User: What chemical problem does this site on a Bacillales ThuA domain-containing protein pose for a binder?

Advisor: The binder has to cover a largely helical patch of leucines and other hydrophobic side chains, including a tryptophan from a strand, while accommodating charges of both signs among them.

User: The target sequence is: MTKYVGNGGSWLAWHSGLASFPVEGAYIKMLKGYFLYHPEKLHLVHYKAFANNSVLPSTTSFEIVDEHYFVHCDSENTNVFLYSESIDGQSAAGWSHSFGEGKVCCLTPAHNKEGLLNEEFLEILRNCVNWLILR

The starting binder, a nanobody, is: EVQLVESGGGLVQPGGSLRLSCAASDYLSNFVIVGWYRQAPGKGREFVAAIFIDDGTLYADSVKGRFTISRDNSKNTVYLQMNSLRAEDTAVYYCAAIRSSSGGEQYWGQGTQVTVSS

Backbone model:
């Protein structure tokens, strides 16, 4: 996995894929972030996306009923372009960086299909895929 | 376990057309992205096209205007219509999919050979 990305591969880690491996492993070090917890109940989560020179061409926001993932993120060494906020707090929700000759992008939205069909989220996802693969 | 089965490859002359199919063993609505990659001999695997759960699409610049990705949810099948084929399109074409749940699990097909030759 990490050898593939180090050699120029692209990687998208998404939602529960942020929670699937030990914190001290090479995979989590590649992601520069990891899952901490989520509340048991779905909540209305406000997501803010910020334009940058790499992944997102425009700033936007959206709200979905979601499983609010709270993560640790090495924000000094990655590009955080998406943040989440709910009654339970705030978290990084999307970040991207180079890894060797490859690229990594991580996203926390969304738990269910209703969130995945959100037009603003799908546009963010398309921009992430475009950056990972075409840029 | 999800299975993706590609078909429709073959030998075609330059300027010709082929339609590739990727049949999924699960509902297409369970995948947020389904796409095609290709690998030419001696080269790395390269992105070709993708279709999103909302029917949004992305194409590599090398195939824009010539290839069209589409889907038929009733058949759980994604298609790649390839027109104006060139020798450079010769490759094994792989279907890949990302599941909308369970952490974005990635699935790959076994590939189908496309050969563009006189």
């Amino acid at each position: 996995m990490t050898k593939y990305v180090g050699n120029g591969g692209s990687w998208l880690a998404w939602h529960s894929g942020l929670a699937s491996f030990p914190v001290e492993g090479a995979y989590i070090k590649m992601l520069k972030g990891y899952f901490l917890y989520h509340p048991e109940k779905l909540h209305l989560v406000h997501y803010k996306a910020f334009a940058n020179n790499s992944v997102l061409p425009s700033t936007t926001s959206f709200e979905i009923v979601d499983e609010h993932y709270f993560v640790h993120c090495d924000s000094e060494n990655t590009n955080v372009f998406l943040y989440s906020e709910s009654i339970d707090g705030q978290s990084a929700a999307g970040w991207s960086h180079s890894f060797g000759e490859g690229k990594v992008c991580c996203l926390t939205p969304a738990h269910n299909k209703e969130g995945l069909l959100n037009e603003e989220f799908l546009e963010i996802l398309r921009n992430c895929v475009n950056w990972l693969i075409l840029r | 376990e999800v299975q993706l089965v590609e078909s429709g490859g073959g030998l075609v002359q330059p300027g010709g057309s082929l339609r590739l199919s990727c049949a999924a063993s699960d509902y297409l609505s369970n995948f947020v992205i389904v796409g095609w990659y290709r690998q030419a001999p001696g080269k790395g695997r390269e992105f070709v096209a993708a279709i999103f759960i909302d029917d949004g699409t992305l194409y590599a610049d090398s195939v824009k205007g010539r290839f069209t990705i589409s889907r038929d949810n009733s058949k759980n099948t994604v298609y790649l219509q390839m027109n104006s084929l060139r020798a450079e399109d010769t490759a094994v074409y792989y279907c890949a999919a990302i599941r909308s749940s369970s952490g974005g699990e990635q699935y790959w097909g076994q590939g189908t050979q496309v050969t563009v030759s006189s």

How do they meet?

Advisor: Nothing here is measured in a lab; structures and outcomes alike are computed predictions. Numbering runs sequentially along each chain, with no antibody scheme.

Of the binder's three recognition loops, CDR1 reaches target Trp14, Lys113 and Leu125, CDR2 covers helical residues from Leu117 to Asn130, and CDR3 meets Trp14 and Ser16. Framework Phe47 rests against target Ile133 and Leu134. Each trial is compared with the parent sequence, meaning the best design so far.

User: How would I33T/F52S change the binder's engagement with the target?

Advisor: It weakens predicted engagement. In the parent sequence, CDR1 Ile33 lies against target Leu125, and CDR2 Phe52 covers target Leu125, Arg126 and Val129. The variant cannot be placed reliably. Small polar side chains probably cover this greasy patch poorly, though the two mutations' effects cannot be separated.

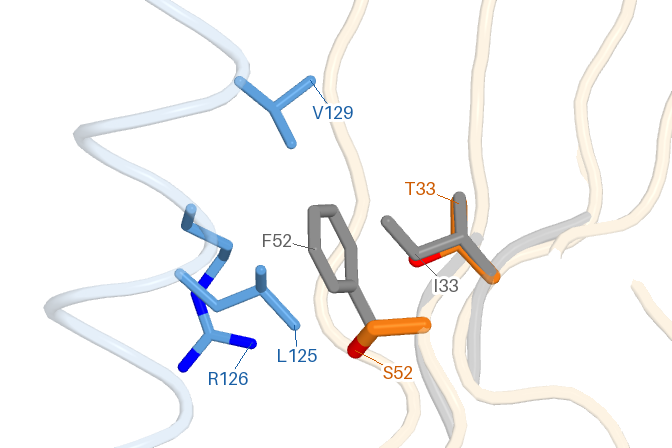
I33T/F52S laid onto the parent's pose, with old side chains gray, new ones orange, and target Leu125, Arg126 and Val129 blue. Only one of the repeated predictions is pictured each time, with dashes for its possible hydrogen bonds; the text follows the consensus of the predictions, so the two can differ.

User: Compared with the parent sequence, does I33A improve binding?

Advisor: No, predicted binding declines. Alanine lacks the branched chain that reaches target Leu125, and no dependable pose emerges. This single mutation suggests that Ile33's bulk matters, either for that contact or for supporting its loop.

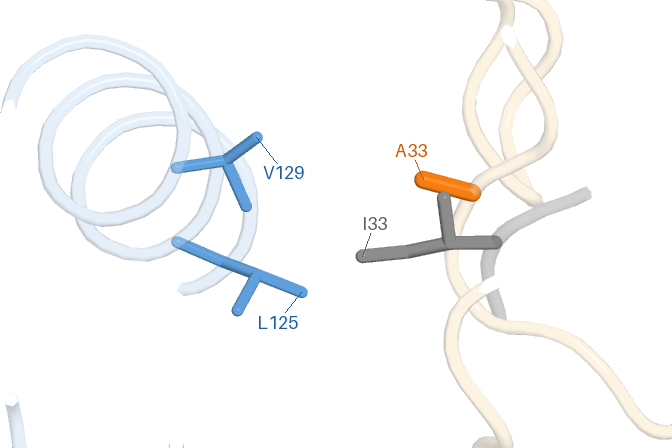
I33A beside target Leu125 and Val129.

User: Suppose someone swaps in L58Y. Is that an upgrade?

Advisor: No, a predicted downgrade. CDR2 Leu58 sits against target Val129 and Asn130, whereas the tyrosine variant's placement is uncertain. A rigid ring with a hydroxyl may fit this stretch of helix less well than leucine does.

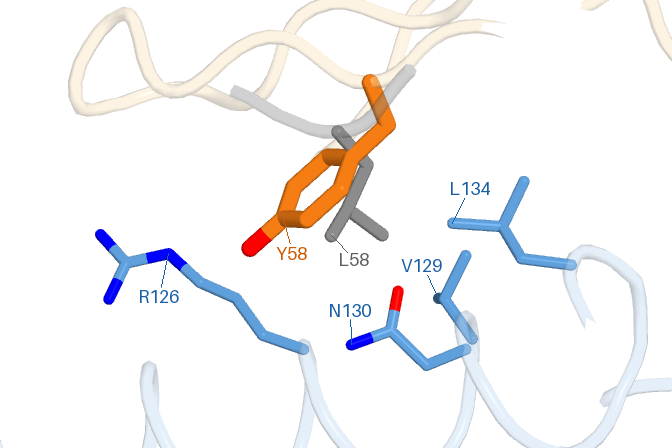
L58Y near target Arg126, Val129, Asn130 and Leu134.

User: Say what N30Y/L58F does to the interaction.

Advisor: It loosens the modelled interaction. The mutations replace CDR1 Asn30, which hydrogen-bonds to target Lys113, and the leucine facing target Val129 and Asn130. Neither new ring can be located with confidence. A poor aromatic fit at binder position 58 would echo L58Y, but N30Y may contribute.

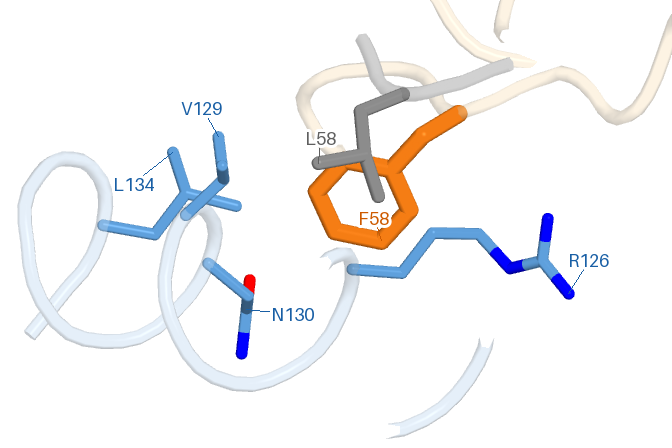
L58F near target Arg126, Val129, Asn130 and Leu134.

User: Characterise the binding outcome of I33L/G103L.

Advisor: Binding is predicted to be impaired. Binder Ile33 meets target Leu125, and CDR3 Gly103 hydrogen-bonds through its backbone to target Ser16. Leucine shifts the branching at the first position and adds bulk at the second. Either could disturb the fit, but there is no trustworthy pose to show how.

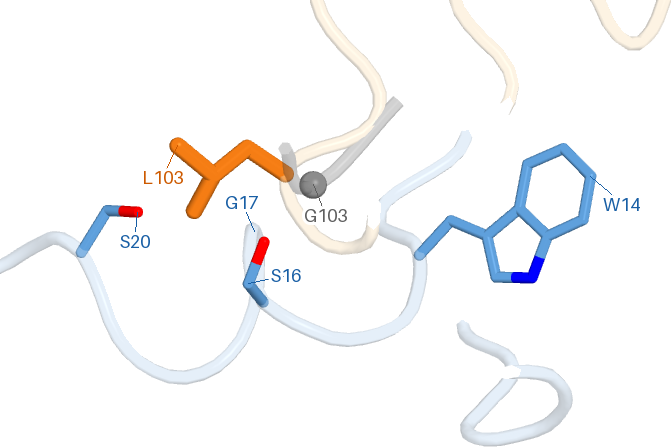
G103L laid onto the parent's pose, near target Trp14, Ser16, Gly17 and Ser20.

User: Is F52I/G56P/L58V bad news for binding?

Advisor: Yes, the prediction is bad news. In CDR2, Phe52 and Leu58 together cover target Leu125, Arg126, Val129 and Asn130, while Gly56 grazes Arg126. The variant's contacts are unresolved. Smaller side chains may leave gaps and proline may restrict the loop, but no single mutation can be blamed.

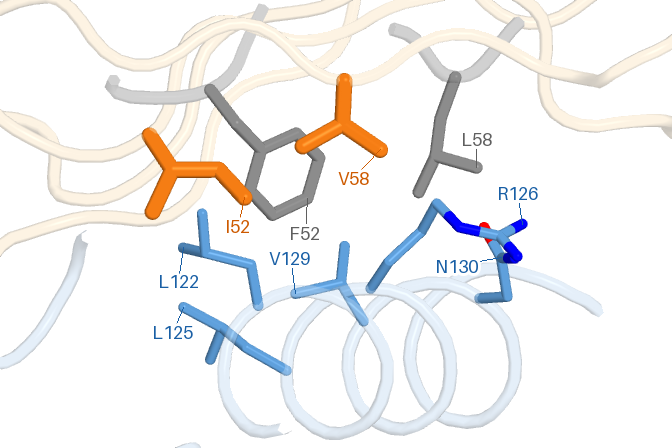
F52I and L58V near target Leu122, Leu125, Arg126, Val129 and Asn130.

User: How would V32L/V34I/G103S change engagement?

Advisor: It leaves predicted engagement about the same. In CDR1, Val32 contacts target Trp14, and Leu32 adds target Leu116 and Leu125. Binder position 34 makes no consistent contact in either form. In CDR3, Ser103 only brushes target Ser16, without glycine's backbone hydrogen bond. Gain and loss may cancel, and the starting design remains the parent sequence.

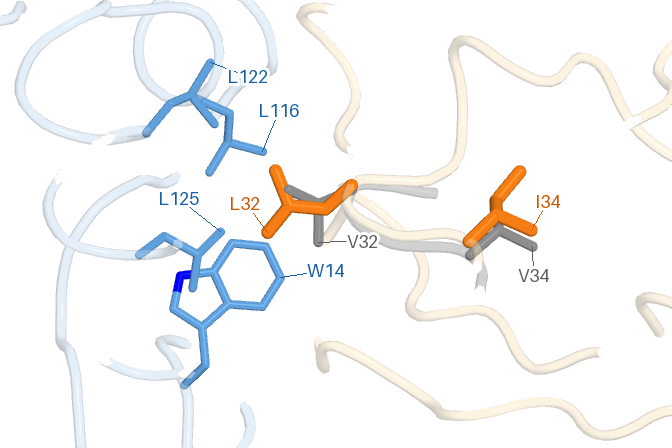
V32L and V34I with target Trp14, Leu116, Leu122 and Leu125.

User: Does the S29Q/S100N version bind better than the parent sequence?

Advisor: No, computed binding declines. CDR1 Ser29 hydrogen-bonds to target Lys113, partly through backbone, and CDR3 Ser100 lightly meets target Lys113 and Leu116. The variant has no clear docking position. The longer amides may not reproduce serine's close geometry, at one site or both.

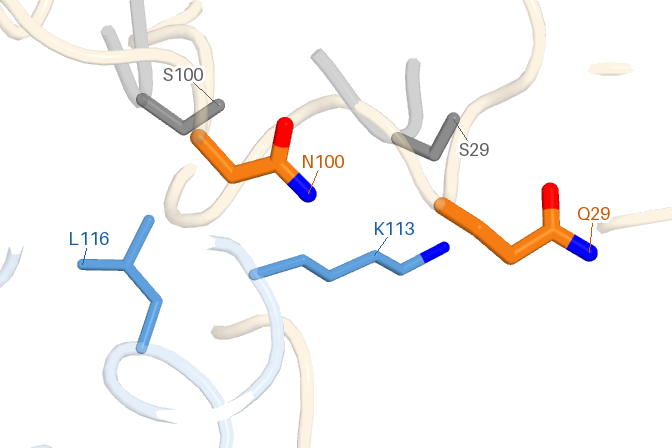
S29Q/S100N beside target Lys113 and Leu116.

User: Would swapping in G56K be an upgrade?

Advisor: Yes, a predicted upgrade. Where CDR2 Gly56 hardly reaches target Arg126, lysine lies along it and forms a salt bridge with target Glu123. These gains apparently outweigh both the nearby positive charge of Arg126 and the loss of binder Asn30's hydrogen bond to target Lys113. G56K joins the parent sequence.

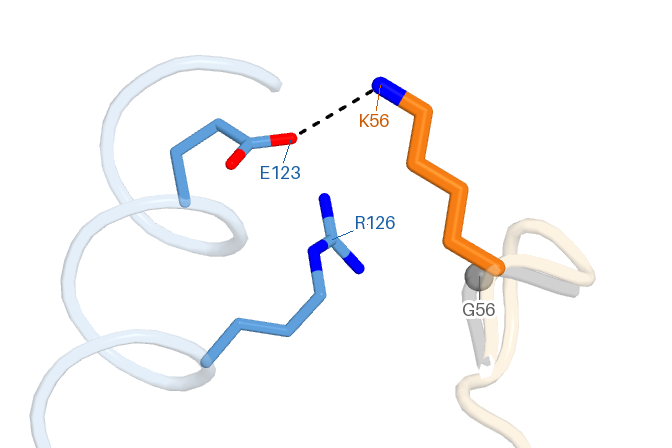
G56K beside target Glu123 and Arg126.

User: What does I53V/L58W do to the interaction?

Advisor: It greatly loosens the predicted interaction. CDR2 Ile53 nestles against target Leu117 and Leu122, and Leu58 against target Val129 and Asn130. No reliable arrangement is found for the variant. Valine may underfill one spot while tryptophan crowds the other.

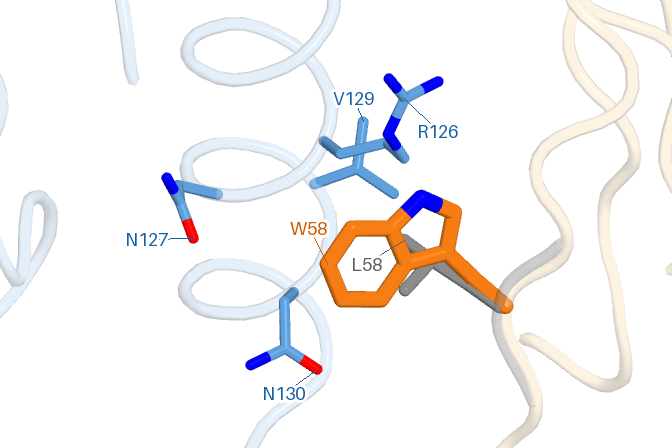
L58W laid onto the parent's pose, near target Arg126, Asn127, Val129 and Asn130.

User: What is the binding outcome of D54N?

Advisor: Predicted binding is impaired. CDR2 Asp54 forms a salt bridge with target Arg126. Neutral asparagine hydrogen-bonds to target Glu119 instead, keeping the contact with target Leu122. Elsewhere, binder Val32 gains target Leu116, framework Glu46 pairs with target Arg135, and binder Lys56 loses its close like-charge approach to Arg126. Those changes look helpful, so the lost salt bridge is the likeliest cost.

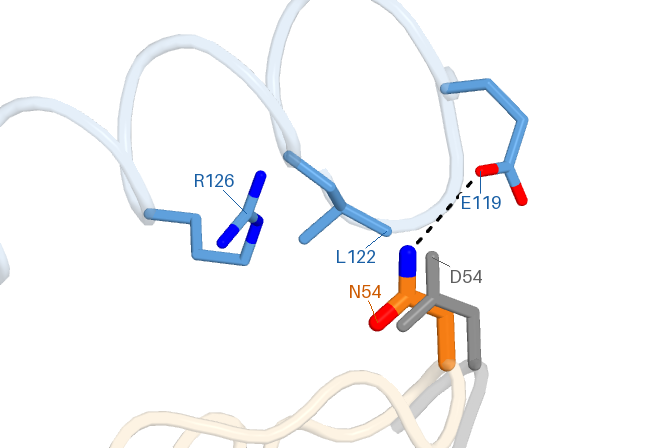
D54N among target Glu119, Leu122 and Arg126.

User: Is L58D/G103T bad news?

Advisor: Yes, very bad news for expected binding. The parent's Leu58 covers target Val129 and Asn130, and its Gly103 bonds to target Ser16; the replacements cannot be confidently positioned. Burying a charge against valine is plausibly costly, and threonine may constrain CDR3.

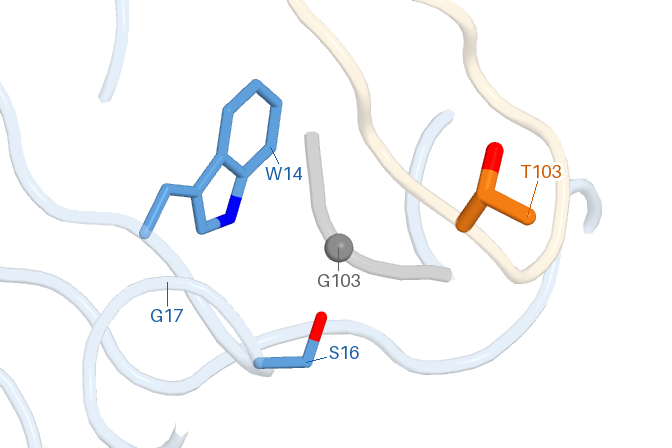
G103T laid onto the parent's pose, near target Trp14, Ser16 and Gly17.

User: How would N30F/G103T change engagement?

Advisor: It weakens modelled engagement. Binder Asn30 skims target Lys113, while Phe30 finds no steady partner. Binder Thr103 trades the backbone hydrogen bond to target Ser16 for glancing contacts with Trp14, Ser16 and Gly17. The added bulk seems to buy little, though either mutation could be responsible.

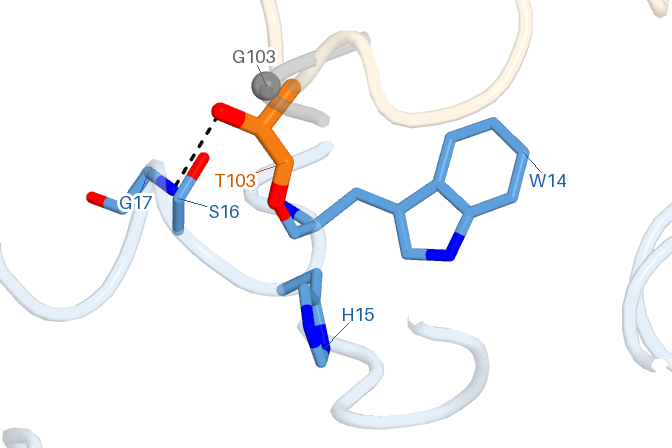
G103T near target Trp14, His15, Ser16 and Gly17, with the parent laid onto the new pose.

User: Does G104F improve binding over the parent sequence?

Advisor: No, predicted binding is on a par. CDR3 Gly104 has only a faint contact with target Trp14, whereas phenylalanine rests on both Trp14 and target Leu12. The contacts do not explain why this brings no benefit, and the mutation is not kept.

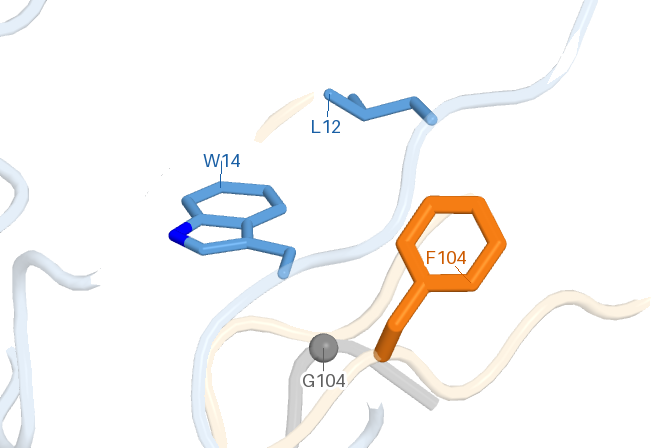
G104F beside target Leu12 and Trp14.

User: Suppose S100T goes in. Is that an upgrade?

Advisor: No, the prediction is more of a wash. Binder Ser100 grazes target Lys113 and Leu116, and threonine makes fuller contact with Leu116. One extra methyl group may bury too little to matter. The parent sequence keeps serine.

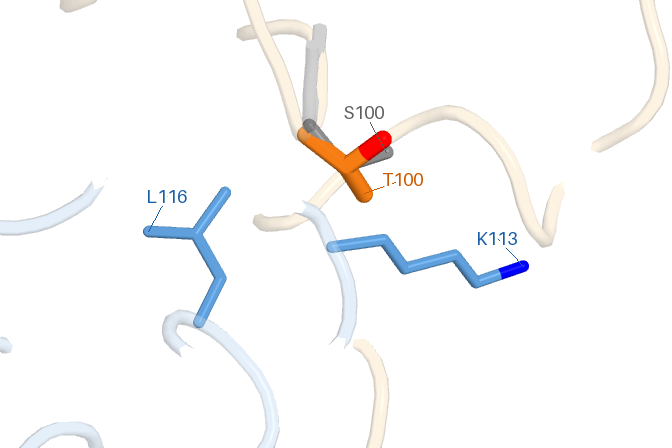
S100T beside target Lys113 and Leu116.

User: Say what V32I/Y59K does to the interaction.

Advisor: It tightens the predicted interaction. Binder Ile32 keeps valine's contact with target Trp14 and adds Leu116, Leu122 and Leu125. CDR2 position 59 stays peripheral, brushing target Leu134 instead of Ile133. Binder Asn30 regains its hydrogen bond to target Lys113, while binder Ile33 loses its contact with Leu125. Better hydrophobic filling is a plausible cause, but neither mutation is tested alone, and Leu32 also adds contacts in a variant with no net gain. Both mutations enter the parent sequence.

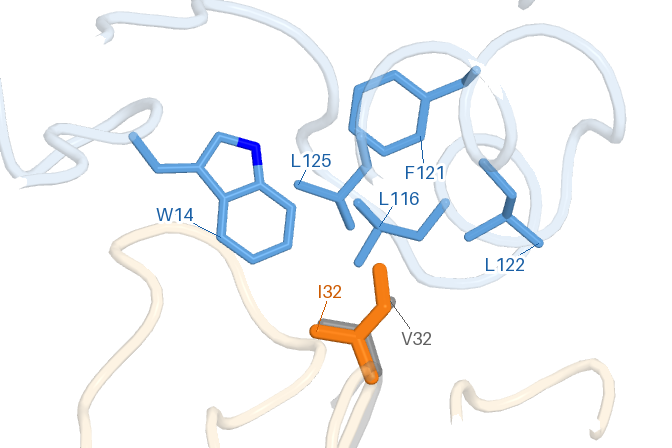
V32I among target Trp14, Leu116, Phe121, Leu122 and Leu125.

User: Characterise the outcome of G104F on this parent sequence.

Advisor: Computed binding is essentially unchanged. Glycine's slight touch on target Trp14 gives way to a ring lying against target Trp14, His15 and Leu116. Perhaps losing glycine's backbone freedom offsets the extra burial in both backgrounds. Gly104 stays.

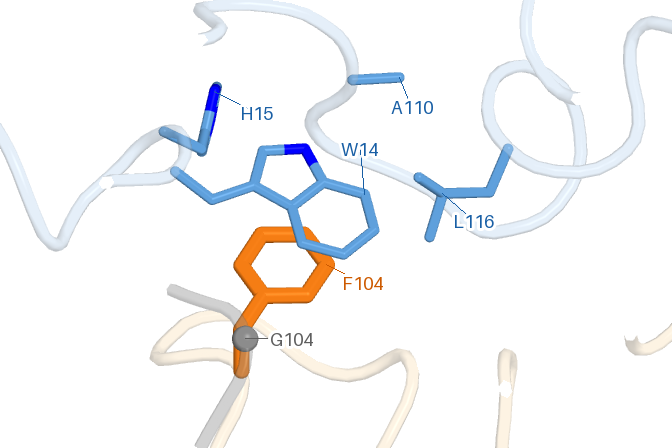
G104F near target Trp14, His15, Ala110 and Leu116.

User: Is D54N/S100L/G103R bad news for binding?

Advisor: No, it is predicted to be good news, and all three mutations are kept. Binder Leu100 settles against target Lys113, Leu116 and Leu117, where serine makes only marginal contact. Binder Asn54 again exchanges the salt bridge to target Arg126 for a hydrogen bond to Glu119, retaining Leu122. Binder Arg103 merely skims target Ser16, losing the backbone bond.

Elsewhere, target Arg126 gains a backbone hydrogen bond with binder Thr57 and contact with binder Leu58. Target Lys113 loses its backbone bond with binder Ser29 and its bond with Asn30, and binder Ile32 leaves target Leu116. Since D54N alone hurts an earlier parent, Leu100's hydrophobic reach may be compensating, but this trial cannot assign the credit.

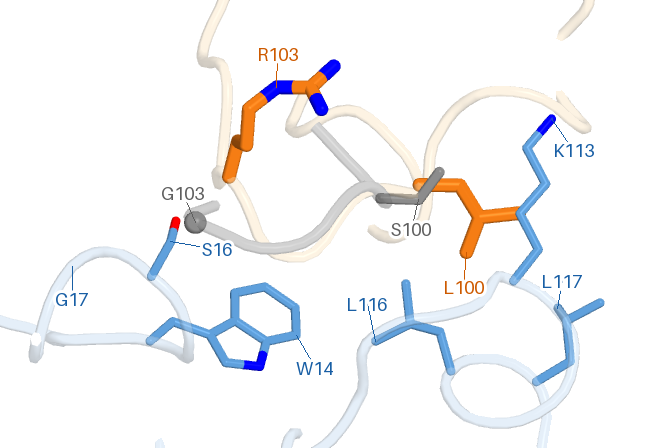
S100L and G103R with target Trp14, Ser16, Gly17, Lys113, Leu116 and Leu117.

User: Which design is best overall?

Advisor: The one carrying V32I/D54N/G56K/Y59K/S100L/G103R. Its predicted binding is far better than the starting design's, with moderate confidence in the modelled interface.

Its sequence is: EVQLVESGGGLVQPGGSLRLSCAASDYLSNFIIVGWYRQAPGKGREFVAAIFINDKTLKADSVKGRFTISRDNSKNTVYLQMNSLRAEDTAVYYCAAIRLSSRGEQYWGQGTQVTVSS

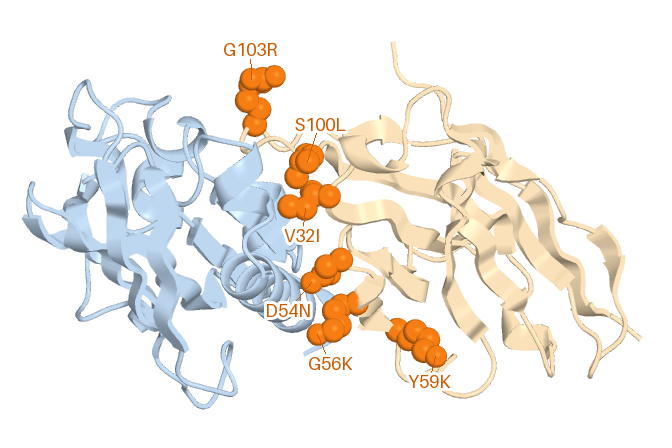
The final complex, with the target pale blue, the binder pale orange and side chains that differ from the start as orange spheres.

User: What does this target want from a binder?

Advisor: The predictions favor closely fitted hydrophobic coverage. Binder Ile32 spans target Trp14, Leu122 and Leu125, while binder Leu100 covers target Lys113, Leu116 and Leu117, although both arrive alongside other mutations. The binder's aromatic Phe52 and aliphatic Ile53 and Leu58 line the helical surface, with its Phe47 on target Ile133 and Leu134 and its Ser102 against target His15.

Polar groups suit the charged edge. Binder Asn54 and Thr57 hydrogen-bond to target Glu119 and Arg126 respectively. Lysine at binder position 56 is the only mutation predicted to help on its own, though its salt bridge to target Glu123 is not among the final design's main contacts.

The predictions disfavor shrinking binder Ile33 to alanine, neutralising Asp54 by itself, and replacing Leu58, where tyrosine loses alone and every other substitute loses in combination. Variants that shrink Phe52 or Ile53 also fare worse, with the blame unresolved. Extra contact is not enough in itself: binder Phe104 and Thr100 both touch more of the target without improving predicted binding.